Interviewer: The target is a DUF4279 domain-containing protein from Hymenobacter, possibly just one domain of it: MKNEIDVRLCFWEFEDLPPEAITEMLGVEPTKVMRQGEPRGPKGLRVWPYNGWVWEASADKSVPFEDQCTTVLDLLVAHRDAVLSFCHRCTPELSCALRVYVDNGESTPSVHLNTRYHALASEFNLSFDLDLYCMPNGEAQA

The starting nanobody, numbered sequentially along its chain, is: QVQLVESGGGLVQAEGSLRLSCLVSGDLFSTSSLGWYRQAPGKQREFVARINDKGRTAYADSVRGRFTISKDNSKKTLYLQMGSLQPEDTAVYYCRLKWDGDYWGQGTQVTVSS

The predicted pose of the binder on its target:
């Protein structure tokens, strides 16, 4: 199994705008939206307390973290004024899901947050979240 | 059961400061999104500030730079430090806890005189 890197731009915890407003601001179709009040989980025992908006930087999960991160940062810079009009009223996040298959013969992926990232994250109120999954090699799924 | 009790409201001169407190009963304080909303006479209730379970904050544009939201998990208390107050900040201020349900306090009056 090959290691996978999934970098996402997320806007969480907003209720004053529909998710479609973020789509319009950024000019990209989100990978997923969450709508306030809709059921969450297979049992439906909870609801989304706020809206959410998620955009994956690459369908190809073999793309290095730094290239996927650059794609997100370039999108934010291209729409700087729109992002600044909204980013302090929600919870912006750059999320990384890293799937590492034990003993698959690959080096572990590198995650590097450079000075450009830190400057833009400060400007756009952007936090970073990493989910690390250590997977059995030779299993279809974990 | 969750109960929210606001305090710290009152009359203050323009450019003055106040600190609001919201004491939360029950076990949901540290795991919930907590916020302040306000309602001026004849207006709809509006968002002021929010702090989530990870300490991330958000502010309405009208208060950013003047107001600071914070919390103390050990005291189960949410705070709003309000600085550079103006007459348009006059409103009833409500504490909100959002989890599976939606819980509101009864409000505390803030009045800013010119």

Designer: Every structure and binding effect here is a computer prediction rather than a measurement.

Interviewer: In the binder, K54 of CDR2 has no steady contact, and D100 of CDR3 grazes the target's L45, R46 and V47. Does K54->I/D100->Q make it bind better?

Designer: No, predicted binding is far worse, and the starting design remains the baseline. The mutant has no reliable docked position. Each mutation removes a charge, but I can't separate their effects.

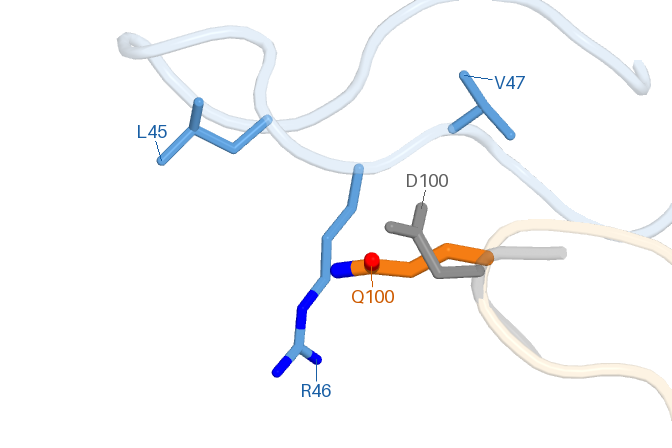
D100->Q is laid onto the earlier pose beside L45, R46 and V47, with the old side chain gray, the new one orange and target residues blue. Here and below, any dashes link polar atoms that lie close in one sampled model; the text counts only contacts that most of the models share.

Interviewer: The binder's T57 in CDR2 brushes the target's C90 and N125, while W99 in CDR3 rests against its R46. Is T57->N/W99->S worth pursuing?

Designer: Yes, it's predicted to bind better and becomes the baseline. N57 brushes the same residues, and S99 only skims the target's P49. Shedding the bulky ring may help CDR3 settle, though either mutation could be responsible.

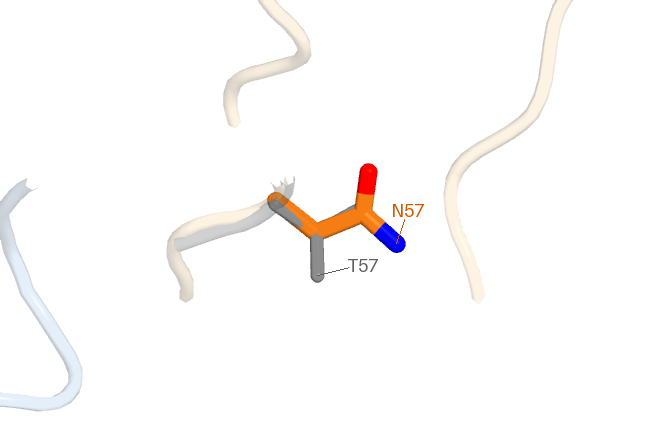
T57->N is shown with no target residue close enough to draw.

Interviewer: K98 in CDR3 lies against the target's P49 and Y50. Tell me what K98->R does to affinity.

Designer: It lowers predicted affinity sharply, so lysine stays. Arginine keeps contact with P49 and hydrogen-bonds to its backbone, but loses Y50. The charge is the same, so lysine's slimmer shape probably matters more than the new bond.

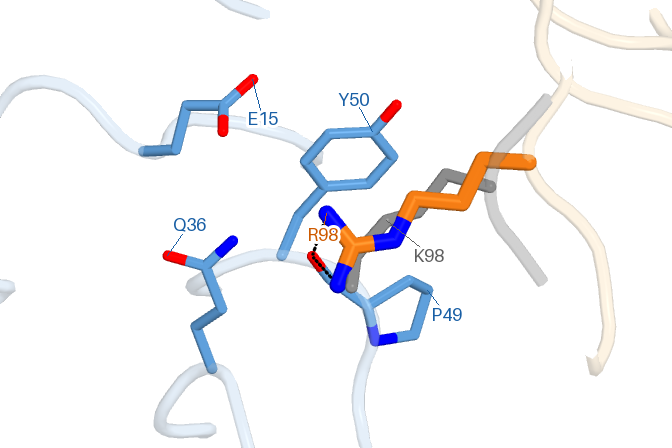
K98->R is shown with the target's E15, Q36, P49 and Y50.

Interviewer: A58 in CDR2 sits against the target's R89 and C90. If A58->Y were adopted, would it be worth keeping?

Designer: No, predicted binding declines steeply, and the mutant has no dependable pose. A space that suits a methyl group likely can't hold an aromatic ring.

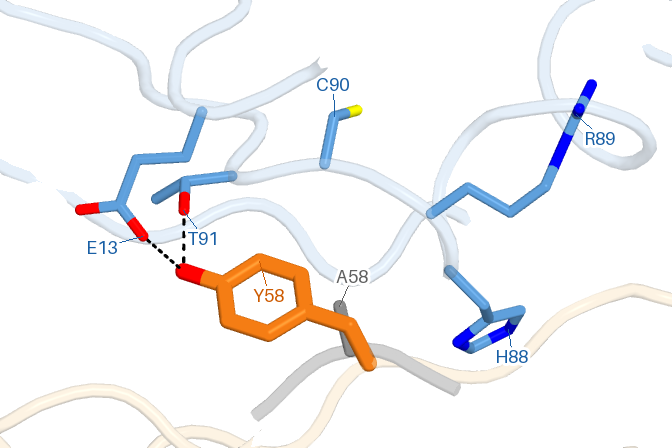
A58->Y is shown with the target's E13, H88, R89, C90 and T91.

Interviewer: At that same contact with R89 and C90, does A58->V improve binding?

Designer: No, it too is predicted to bind far worse, without a convincing pose. Valine branches right next to the backbone, and even that modest bulk seems too much. Alanine stays.

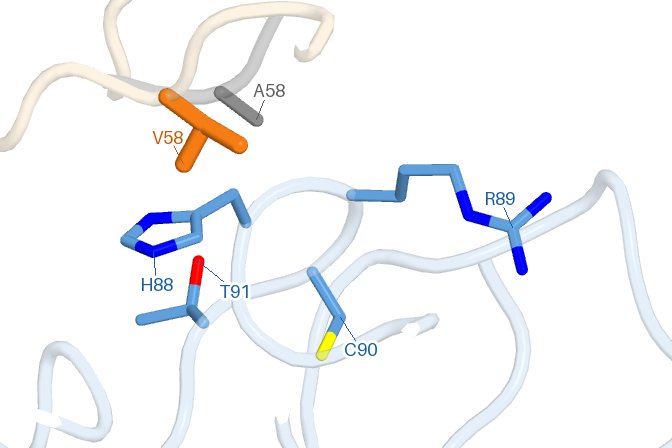
A58->V is shown with the target's H88, R89, C90 and T91.

Interviewer: In CDR2, R50 meets the target's E13 through a salt bridge and a backbone hydrogen bond, touches its Y50 and bonds to its T91. The binder's Y59 pairs backbone to backbone with the target's H88. Is R50->P/Y59->S worth pursuing?

Designer: No, predicted binding is much weaker, with no trustworthy pose. Proline lacks arginine's charge and reach and may distort the strand, while serine removes an aromatic ring. Either could contribute.

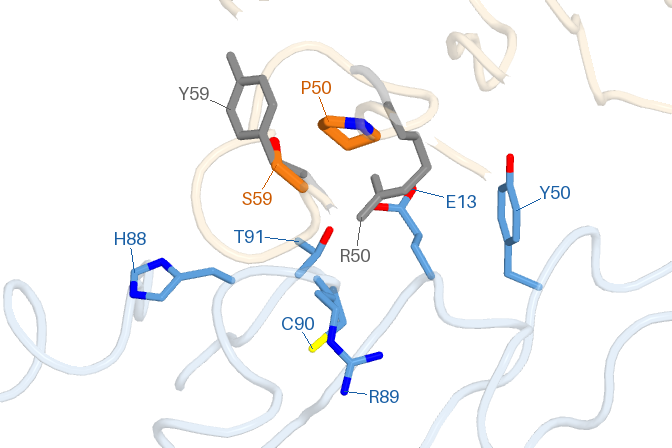
R50->P/Y59->S is laid onto the earlier pose near the target's E13, Y50, H88, R89, C90 and T91.

Interviewer: R56 in CDR2 leans on the target's T91 and hydrogen-bonds to its S127 and the backbones of P92 and N125. The binder's N57 grazes C90 and N125. What does R56->N/N57->T do to affinity?

Designer: It raises predicted affinity, making this the baseline. N56 keeps the T91 contact but gives up arginine's hydrogen bonds, while the restored T57 bonds to N125 through its own backbone. A shorter residue at 56 may let the loop sit closer, but neither mutation is isolated.

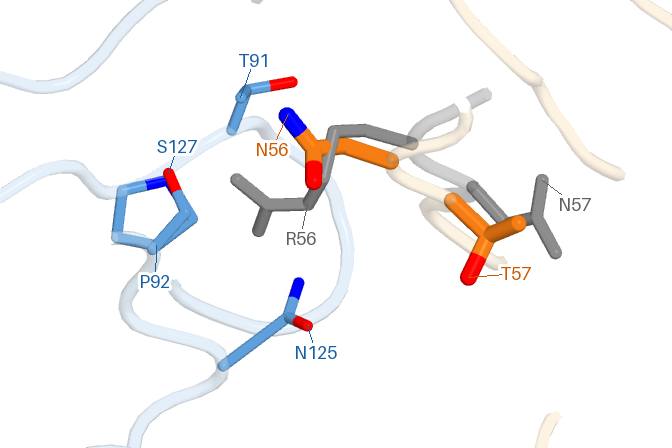
R56->N/N57->T is shown with the target's T91, P92, N125 and S127.

Interviewer: The binder's S99 just skims the target's P49. Would S99->D be worth keeping?

Designer: Yes, predicted binding improves, and it joins the baseline. D99 only lightly touches the target's V47 and P49, so direct contacts don't explain the gain. A negative charge may suit the neighborhood of the target's R46.

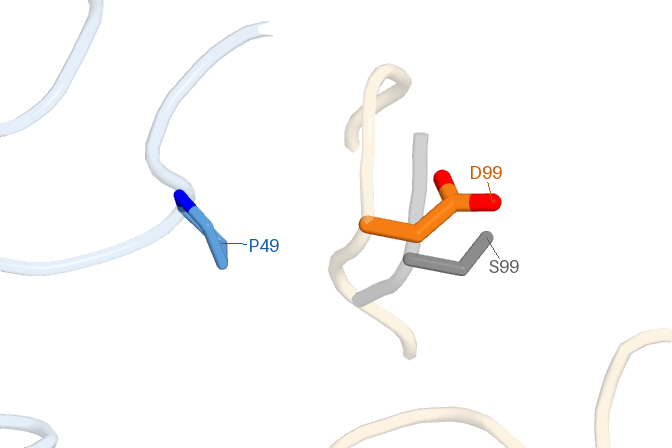
S99->D is shown with the target's P49.

Interviewer: N52 in CDR2 presses against the target's E13 and hydrogen-bonds to it. The binder's D100 now has a salt bridge to the target's R46 and a hydrogen bond to its V47 backbone. Does N52->H/D100->Y bind better?

Designer: No, it's predicted to bind far worse, so the baseline holds. H52 touches E13 without the hydrogen bond. Y100 contacts and hydrogen-bonds to R46, but the salt bridge and V47 bond are gone. Losses at either position could be to blame.

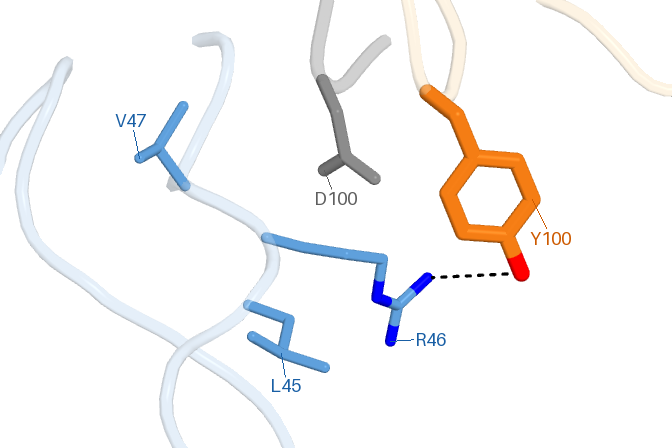
D100->Y is shown with the target's L45, R46 and V47.

Interviewer: The binder's D99 brushes V47 and P49, and D100 holds R46 and the V47 backbone. Is D99->V/D100->E worth pursuing?

Designer: No, predicted binding is worse. V99 drops the charge and grazes only P49. E100 keeps the R46 salt bridge but loses the V47 bond, perhaps because it's too long. I can't apportion the decline between them.

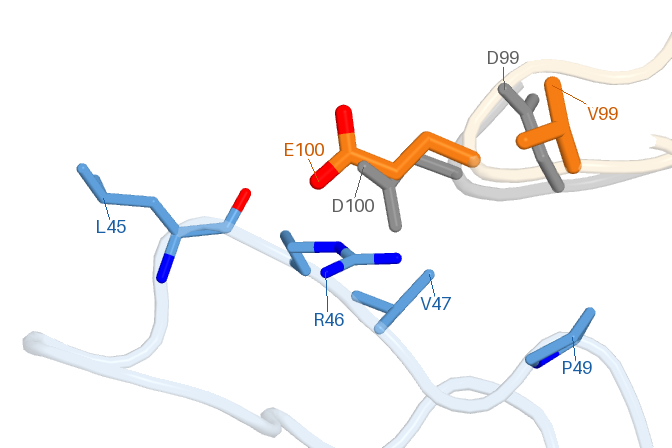
D99->V/D100->E is shown with the target's L45, R46, V47 and P49.

Interviewer: T31 in CDR1 has no lasting contact, and A58 still rests on the target's R89 and C90. Tell me what T31->D/A58->N does to affinity.

Designer: It lowers predicted affinity greatly, so neither is kept. D31 still makes no steady contact. N58 keeps alanine's contacts and adds hydrogen bonds to the target's T91 and C90 backbone, so the contacts don't explain the drop. Crowding at 58 would fit the earlier mutants, though D31 may contribute.

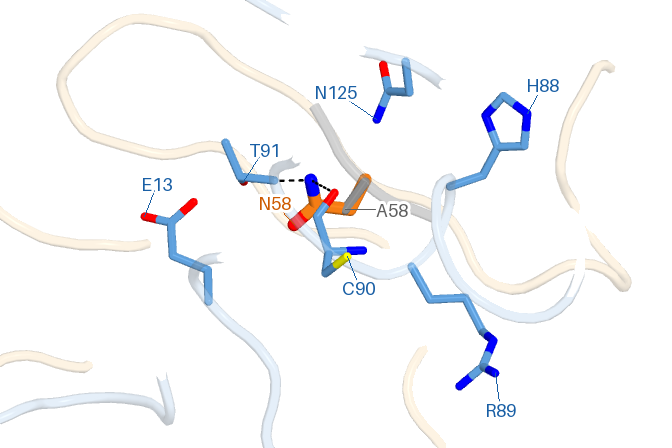
A58->N is shown with the target's E13, H88, R89, C90, T91 and N125.

Interviewer: Back to the binder's N52 and its hydrogen bond with the target's E13. Would N52->R be worth keeping?

Designer: No, predicted binding falls a long way. R52 still touches E13 but forms a salt bridge with the target's E93. Elsewhere, the binder's F47, K54 and N56 gain contacts with the target's R89, D129 and S127, respectively. These apparently can't make up for the lost E13 bond.

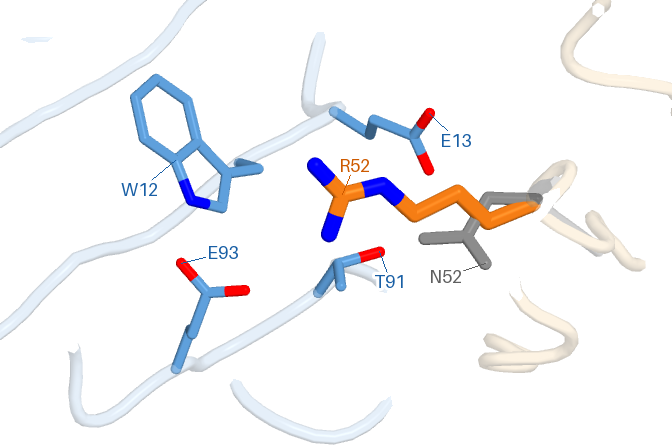
N52->R is shown with the target's W12, E13, T91 and E93.

Interviewer: Starting from that same E13 contact, does N52->D improve binding?

Designer: No, it's predicted to be far worse. D52 only grazes E13 and T91, although the binder's S33 picks up a bond to E13 and K54 pairs with the target's D129. Aspartate is asparagine's size, but it replaces a hydrogen-bond donor with a charge that likely repels E13.

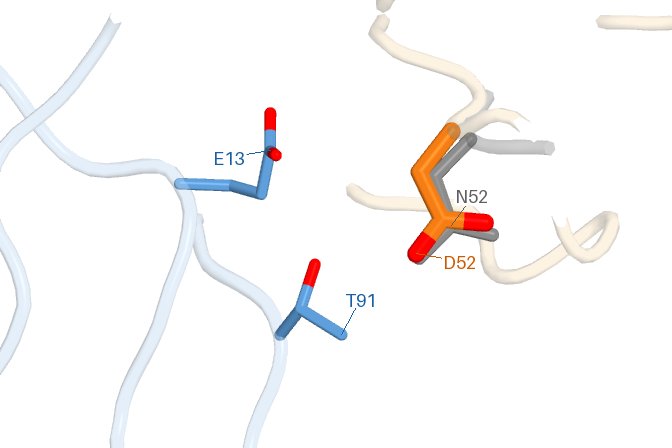
N52->D is shown with the target's E13 and T91.

Interviewer: Is N52->K, again facing E13, worth pursuing?

Designer: No, predicted binding is again much weaker. K52 touches E13 with neither a hydrogen bond nor a salt bridge. The binder's N56 gains a bond to S127, while D100 loses its bond to V47. Every replacement at 52 loses that position's E13 bond, which suggests asparagine's short amide is what fits. It stays.

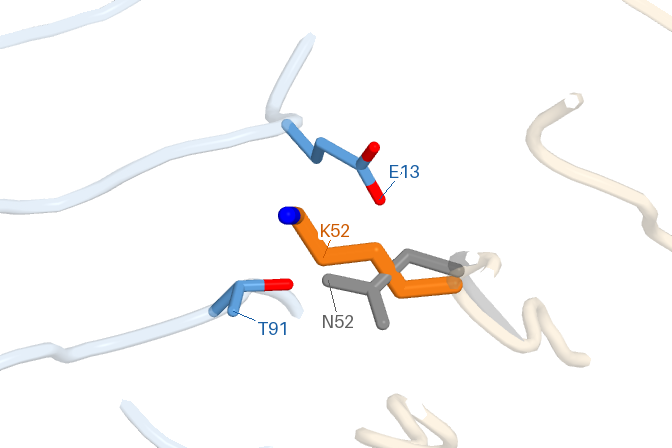
N52->K is shown with the target's E13 and T91.

Interviewer: The binder's D99 has only its light touch on V47 and P49. What does D99->W do to affinity?

Designer: It lowers predicted affinity, so aspartate stays. Tryptophan lies against the target's R46, as it does in the starting design. More contact isn't enough here, probably because this spot prefers a small, acidic side chain.

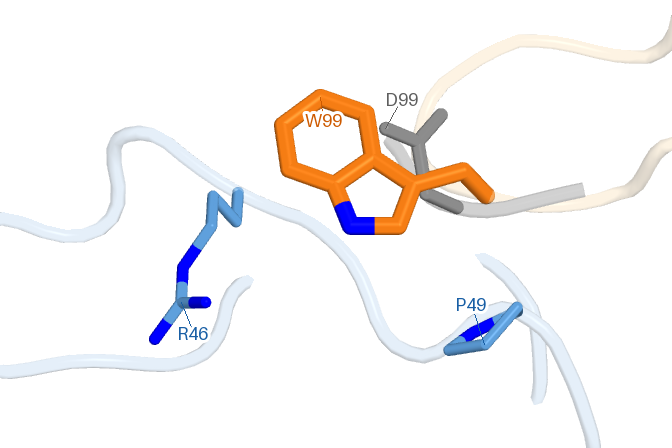
D99->W is shown with the target's R46 and P49.

Interviewer: The binder's D100 has its R46 salt bridge and V47 backbone bond. Would D100->T be worth keeping?

Designer: Not especially; predicted binding barely changes, and the baseline stands. T100 lies against R46 and V47 and keeps the backbone bond, while the binder's S33 loses touch with the target's Y50. The salt bridge seems dispensable when a short polar residue preserves the V47 bond.

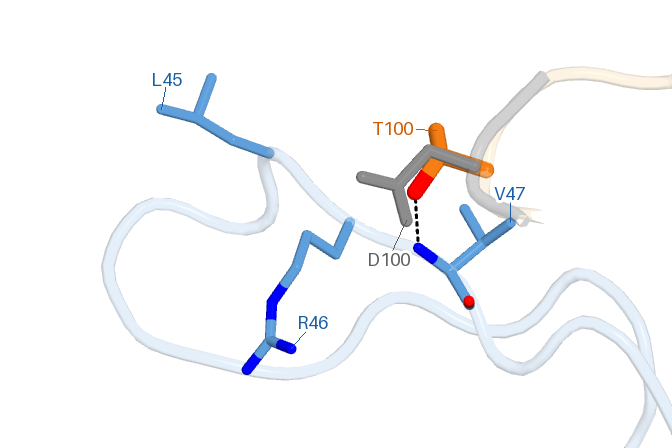
D100->T is shown with the target's L45, R46 and V47.

Interviewer: Does A58->L, at the binder's contact with R89 and C90, make it bind better?

Designer: No, it's predicted to bind far worse, so alanine remains. Leucine also reaches the target's H88, and K54 gains a salt bridge to D129. But the binder loses T57's bond to N125, Y59's backbone pairing with H88 and framework D61's salt bridge to R89. The larger side chain appears to pry this stretch off the target.

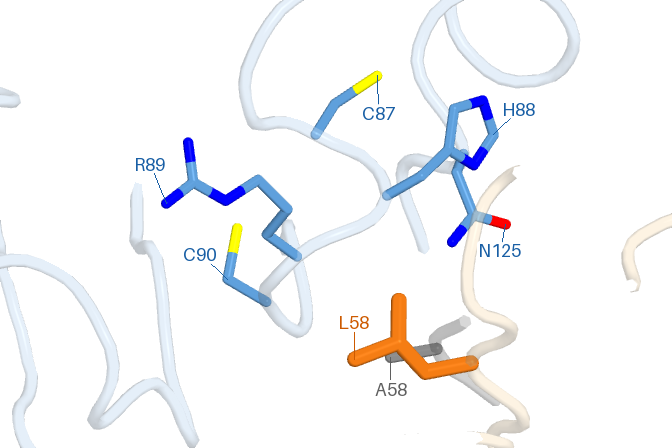
A58->L is shown with the target's C87, H88, R89, C90 and N125.

Interviewer: The binder's R50 now bonds to the target's E13 backbone, lies against its E13 and Y50, and forms a salt bridge with its E15. Y59 pairs with the H88 backbone. Is R50->K/Y59->F worth pursuing?

Designer: No, predicted binding is far worse. K50 keeps only the E13 backbone bond. F59 preserves the H88 pairing, but D61's salt bridge to R89 disappears. Lysine probably can't replace arginine's broad, flat tip, though the missing tyrosine hydroxyl could matter too.

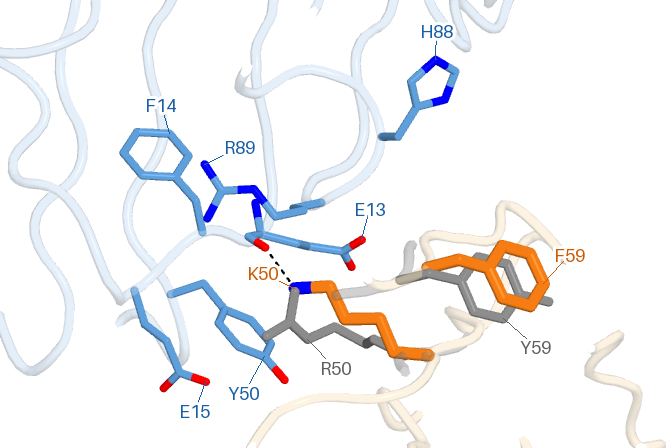
R50->K/Y59->F is shown with the target's E13, F14, E15, Y50, H88 and R89.

Interviewer: Which design comes out best overall?

Designer: The one carrying R56->N/W99->D relative to the start, with position 57 back at threonine. It's predicted to bind far better than the starting design, with a confidently modelled interface. Its sequence is: QVQLVESGGGLVQAEGSLRLSCLVSGDLFSTSSLGWYRQAPGKQREFVARINDKGNTAYADSVRGRFTISKDNSKKTLYLQMGSLQPEDTAVYYCRLKDDGDYWGQGTQVTVSS

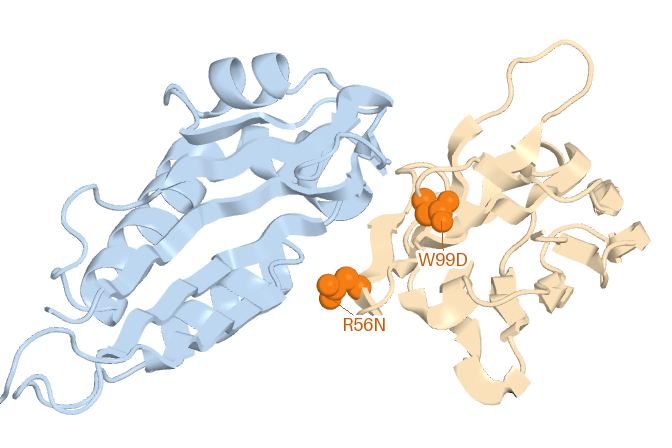
The whole final complex shows the target in pale blue, the binder in pale orange and the side chains that differ from the start as orange spheres.

Interviewer: So what does this target want from a binder?

Designer: The predictions favor hydrogen-bond donors and positive charge at the target's E13 and E15. The binder's N52 bonds to E13, R50 engages both, and Y37 and R96 also hold E15. Lysine at 98 suits the target's P49 and Y50, with the binder's S33 alongside Y50.

They also favor a close fit along the target's H88 to T91. That means alanine at binder position 58, flanked by backbone bonds from T57 to N125 and Y59 to H88. The binder's N56 rests on T91, D61 pairs with R89 and R64 lies against H88. Near the target's R46 and V47, they favor aspartate at 99 and a short polar residue, aspartate or threonine, at 100.

They argue against enlarging A58, replacing N52, or putting arginine at 98 or tryptophan at 99, and more tentatively against changing R50. Extra contacts alone don't mean better predicted binding, especially when they displace ones already there.